# Changing a minibinder against a DUF3237 protein

The target is a DUF3237 domain-containing protein from Oscillospiraceae.

Target sequence: MTELIVTINVTTYDAYMFDSENSRVVMIPFSGVAEGNYFAGKTIADGIDTQITAGGSFTLSARYMLEGTDRSGEKCRLFIENNGTSLDNCVPKIYTDSKELAFLESARLTADVECVANGVVVRIYMHS

Starting binder: SMTPAQKELAKRASALRQYLETEVPNLVKVSVDYDPDNDTYTFTATDKDGNEYVLTLTRRKKQ

Computed backbone of the complex, before any changes:
């Protein structure tokens, strides 16, 4: 069973990076607008996507906090951490102060990423 | 909403952006600007010495 939880429209504009002897670090600030049946809201500050290449390995970690409303109409926050080894191999984790959405903290989640102009669309799915 | 051609250009732009971000050495910043009127992406890469390198990606349909 796969169910769409939230769609996040992510806007990126600048990426900041440097090279060291054995690594490359890329930091990408972004903003996001979330929509869906379970939650709708937007980032309260820029999220940060950190991409590190070191020793021939690539990792990414995106962390962001959104504020919006749950299905009951109550104001709440989500914190989302998306970690992976490629854009196609990422595992999101969600924390929230919403009682209606508390089940997401222990849910088995995946994320799909679609490239669009000046950003991406992220779709987070729950698997049961 | 994007047309299929706009989606394809966006995919190619995303690949080029990723290459600049991860593979081109000695950069400190990459910026991207999309002009929807001309369906054109402009990338500005800044190196560690402050030089700017500008690339433009647009689709030119052969008639």

Every structure and binding outcome here is a computational prediction, not a measurement.

## Round 1: K29W/V30W

On the binder's first strand, K29 packs against target D14 and Y16 and forms a salt bridge with D14. V30 pairs backbones with target A15 and touches M17. Would K29W/V30W be expected to outbind the starting design, our first reference?

Probably not; it would fall far short. No reliable binding mode emerges. Lost charge pairing or crowding by tryptophan could be responsible.

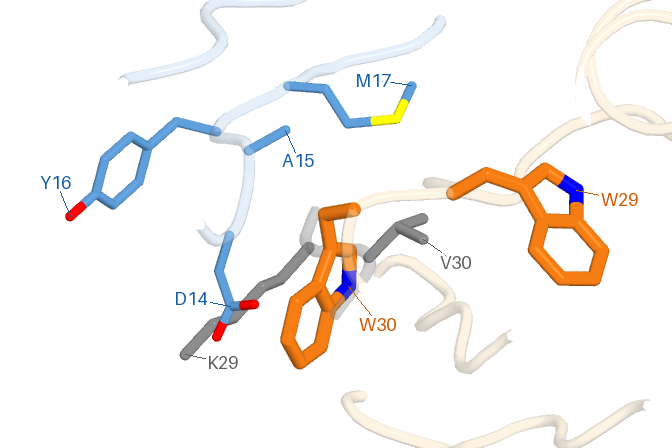
K29W/V30W beside target D14, A15, Y16 and M17, with old side chains gray, new ones orange and target residues blue. Here and below, any dashes link polar atoms that lie close in one sampled model; only those that persist from model to model count as bonds in the text.

## Round 2: E23D/Y41G

Binder E23, on the helix, grazes target R24, while Y41, on the second strand, rests against target A117. Does E23D/Y41G help or harm predicted binding?

Neither, really. Both positions lose touch with the target, suggesting that their contacts contribute little here.

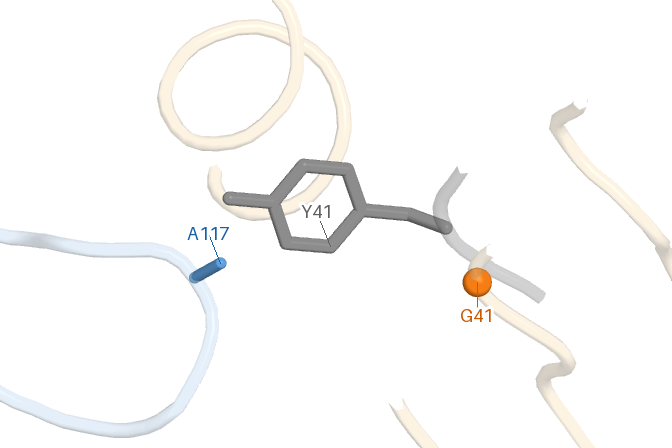
Y41G near target A117.

## Round 3: L20Y/K29L

The binder's helical L20 makes a backbone hydrogen bond to target R24, and K29 pairs with target D14. Does L20Y/K29L show enhanced predicted affinity?

No, greatly diminished. The binder's placement becomes uncertain. Leucine cannot form the salt bridge, though the tyrosine may also contribute.

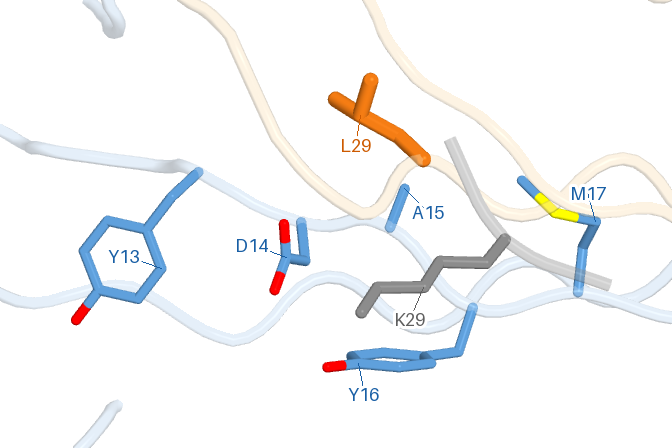
K29L, overlaid on the earlier design's pose, with target Y13 through M17.

## Round 4: K29D

Only binder K29, the partner of target D14 and Y16, changes. Does K29D lose affinity in the model?

Yes, a great deal, and no convincing complex forms. Aspartate would likely repel D14. With every K29 replacement so far faring badly, lysine's reach and positive charge both look valuable.

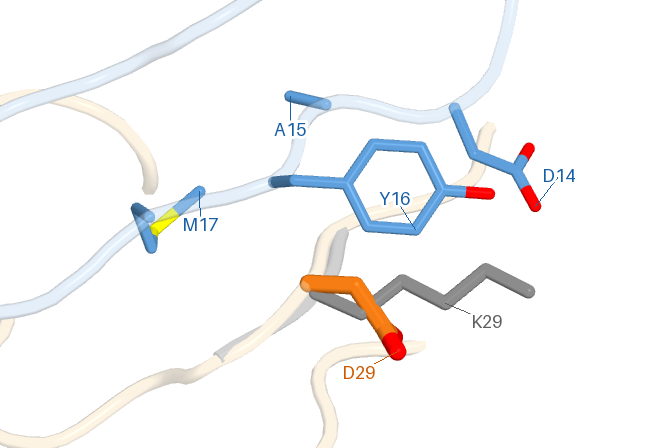
K29D beside target D14, A15, Y16 and M17.

## Round 5: M2Y/R17I

Binder M2, in the opening loop, has no lasting target contact, while helical R17 hydrogen-bonds to target T12. Should M2Y/R17I be considered a predicted downgrade?

No, essentially a lateral move. The T12 bond disappears, but Y2 packs against target A117 and binder Y41 bonds to that residue's backbone. These gains may offset the loss, or all may be minor.

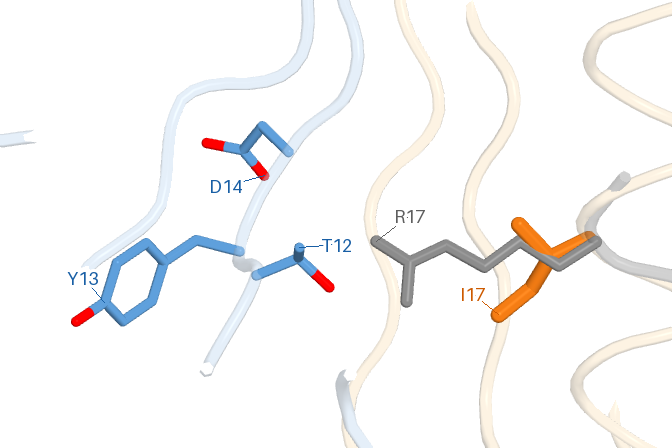
R17I near target T12, Y13 and D14.

## Round 6: V24T/V30L

Binder V24, in the loop after the helix, bonds through its backbone to target R24. V30 pairs with target A15 and touches M17. Does modelled binding drop with V24T/V30L?

No, it holds steady. L30 gives up the M17 contact, and binder R17 gains a bond to the backbone of target Y13. Both changed positions keep their backbone bonds, which may explain the tolerance.

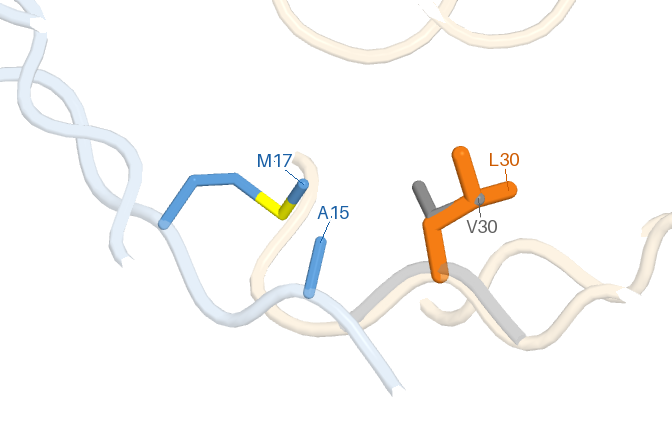
V30L beside target A15 and M17.

## Round 7: S14V

On the binder's helix, S14 lies against target C115. If built, would S14V be expected to beat the reference?

Probably not; they would be even. Valine keeps the C115 contact, so the serine hydroxyl seems dispensable.

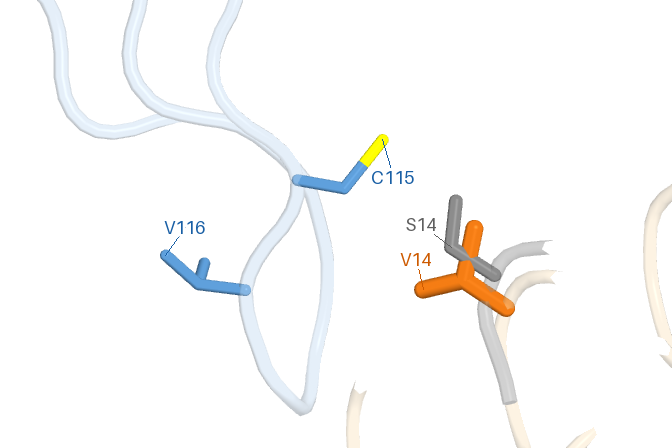
S14V beside target C115 and V116.

## Round 8: K7L

Binder K7, early in the helix, has no consistent target partner. Is K7L predicted to help or harm?

It makes no real difference. Leucine only brushes target C115, probably burying too little surface to matter.

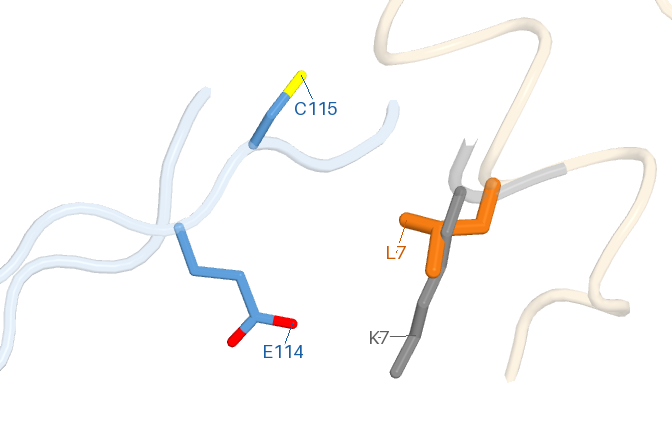
K7L near target E114 and C115.

## Round 9: S14E

Binder S14, which touches target C115, now becomes glutamate. Does S14E enhance computed affinity?

No, it diminishes it, and the binder has no dependable placement. Since serine and valine both fit, this spot likely prefers a small, uncharged side chain.

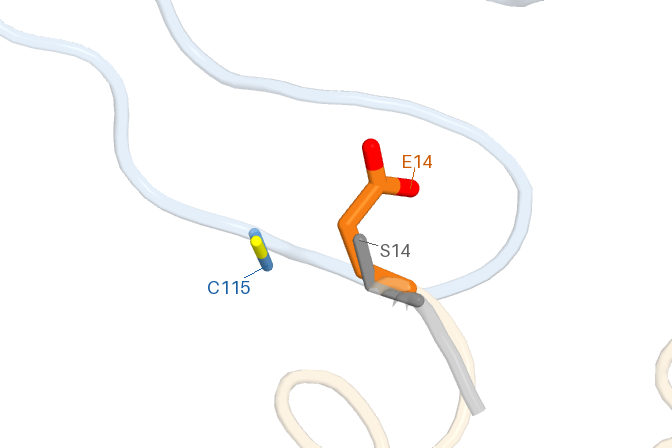
S14E beside target C115.

## Round 10: L20K/E21F

Late in the binder's helix, L20 and E21 both make backbone bonds to target R24, and E21 also packs against target A15 and M17. Is L20K/E21F predicted to lose affinity?

Yes, affinity is lost. The modelled complex is too uncertain to show which change is responsible, so the reference remains the starting design.

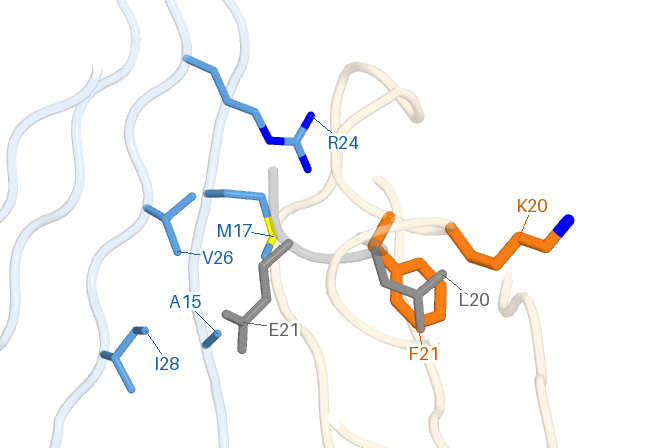
L20K/E21F, overlaid on the earlier design's pose, with target A15, M17, R24, V26 and I28.

## Round 11: V32R/Y34V

On the binder's first strand, V32 pairs backbones with target Y13, while Y34 makes no regular target contact. Is V32R/Y34V a downgrade in predicted binding?

No, a large upgrade, and it becomes the reference. In place of the Y13 pairing, R32 hydrogen-bonds to target T12 and to the backbones of T12 and N118, and packs against N118. V34 meets target A117.

Elsewhere, binder K7 forms a salt bridge with target E114, binder A10 reaches target C115, and binder R17 switches from target T12 to the Y13 backbone. Arginine's long, hydrogen-donating side chain plausibly suits this polar site, but neither change is tested alone.

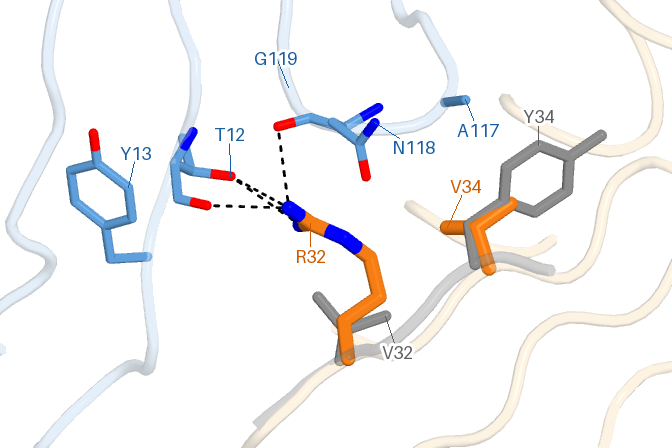
V32R/Y34V with target T12, Y13, A117, N118 and G119.

## Round 12: A5S

Binder A5, near the start of the helix, makes no sustained target contact. Does predicted binding drop with A5S?

No, it stays level. Binder M2 picks up target A117, but serine itself stays clear of the interface, which probably explains the indifference.

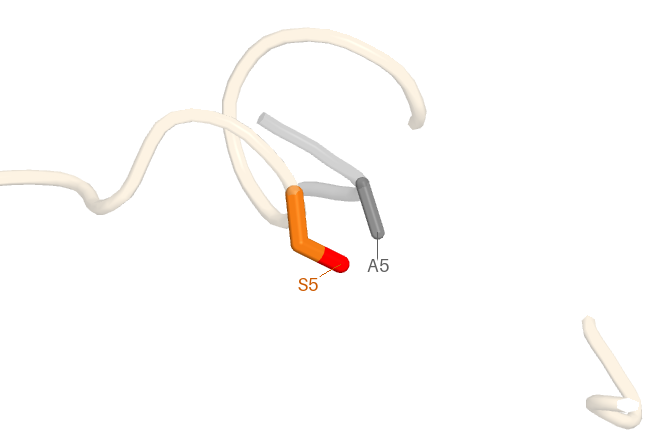
A5S, with no target residue close enough to draw.

## Round 13: K11R

The binder's helical K11 just skims target C115. Would K11R be expected to outbind the reference?

Probably not; they would tie. Arginine preserves both the charge and the glancing contact.

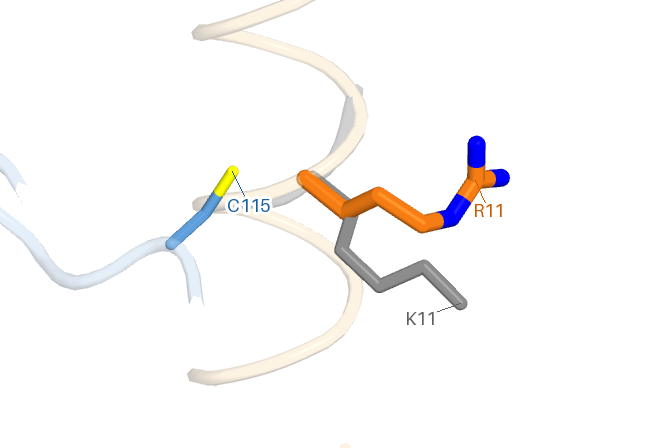
K11R near target C115.

## Round 14: V30A

Binder V30 pairs with the backbone of target A15 and packs against M17. Does V30A help or harm modelled binding?

It harms. The backbone pairing survives, but the M17 contact goes. Binder R17, Q18 and L20 also lose their links to target Y13, L87 and R24, respectively, while binder K7 gains packing with target E114 and R32 a bond to the A117 backbone.

Leucine also gave up M17 in round 6 without a penalty, so that loss is an incomplete explanation. Alanine may be too small to keep the nearby helix seated.

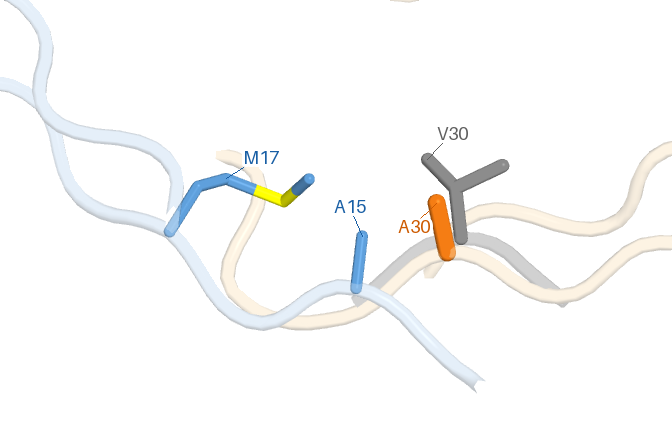
V30A beside target A15 and M17.

## Round 15: K11I

Binder K11, lightly touching target C115, now loses its charge. Does K11I show enhanced predicted affinity?

No, comparable. Isoleucine makes the same faint contact as lysine and arginine, suggesting a permissive position at the rim.

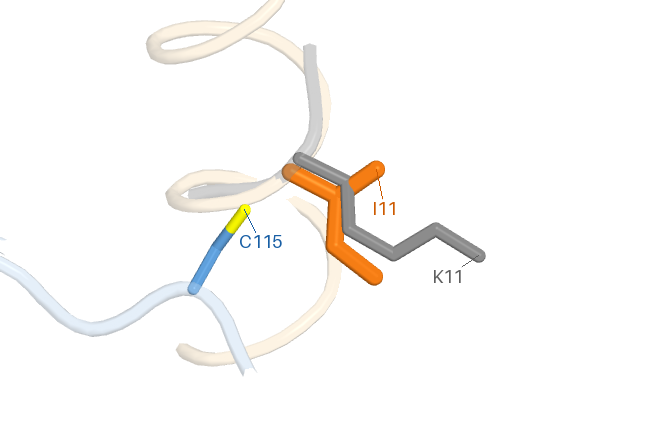
K11I near target C115.

## Round 16: E21F

In the reference, binder E21 packs against target A15, M17 and V26 and makes a backbone bond to R24. Does E21F lose computed affinity?

No, it gains greatly and becomes the reference. F21 keeps those contacts and reaches target I28, while binder Q18 gains a hydrogen bond to target Q51. An aromatic ring likely suits this hydrophobic patch better than a carboxylate. That casts suspicion on L20K in round 10, although that variant also lacked V32R/Y34V.

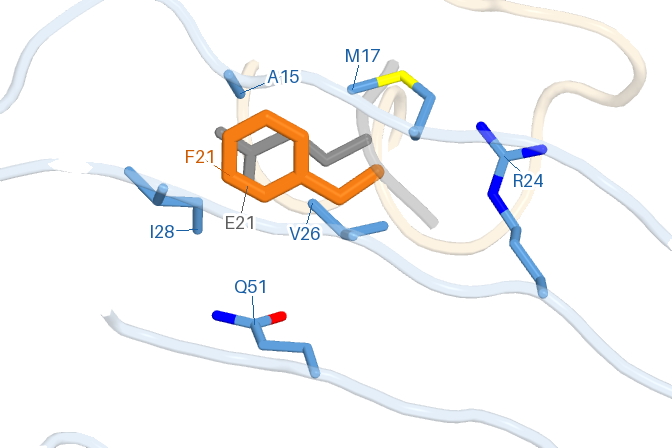
E21F with target A15, M17, R24, V26, I28 and Q51.

## Round 17: K7D/Y41E

Binder K7 now forms a salt bridge with target E114, and Y41 rests against target A117. Should K7D/Y41E count as a predicted downgrade?

Yes, a severe one. D7 puts negative charge beside E114, E41 scarcely reaches A117, and binder A10 loses target C115. Repulsion is a plausible cause, since uncharged replacements at both positions were tolerated in the starting design, but E41 may share the blame.

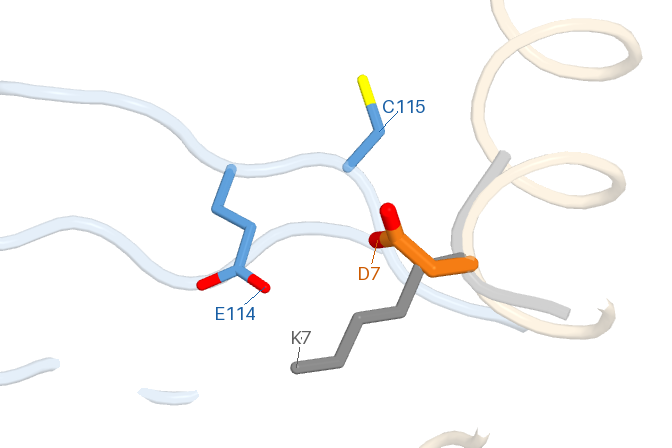
K7D near target E114 and C115.

## What the predictions favor

The best design carries E21F/V32R/Y34V. It is predicted to bind far better than the start, with a confidently modelled interface.

Final binder: SMTPAQKELAKRASALRQYLFTEVPNLVKVSRDVDPDNDTYTFTATDKDGNEYVLTLTRRKKQ

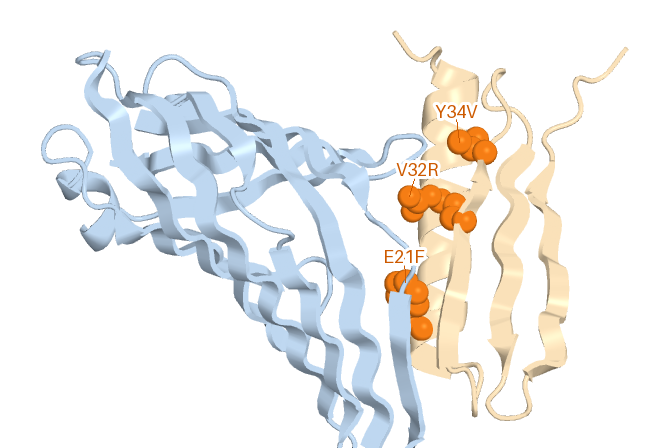
The final complex, with the target pale blue, the binder pale orange and the changed side chains as orange spheres.

The predictions favor a binder strand whose positions 28 and 30 pair with the backbones of target M17 and A15. Along it, they favor lysine at 29 facing target D14, valine or leucine at 30, and R32 together with V34 against target T12, N118 and A117. On the helix, they favor phenylalanine at 21 over the target's hydrophobic A15, M17, V26 and I28, a small neutral residue at 14 beside target C115, and probably lysine at 7 near target E114. Binder positions 5 and 11 appear tolerant.

They disfavor acidic residues at binder positions 14 and 29, or at 7 and 41 together, as well as alanine at 30. Replacing binder L20 also looks risky, though it is never tested alone.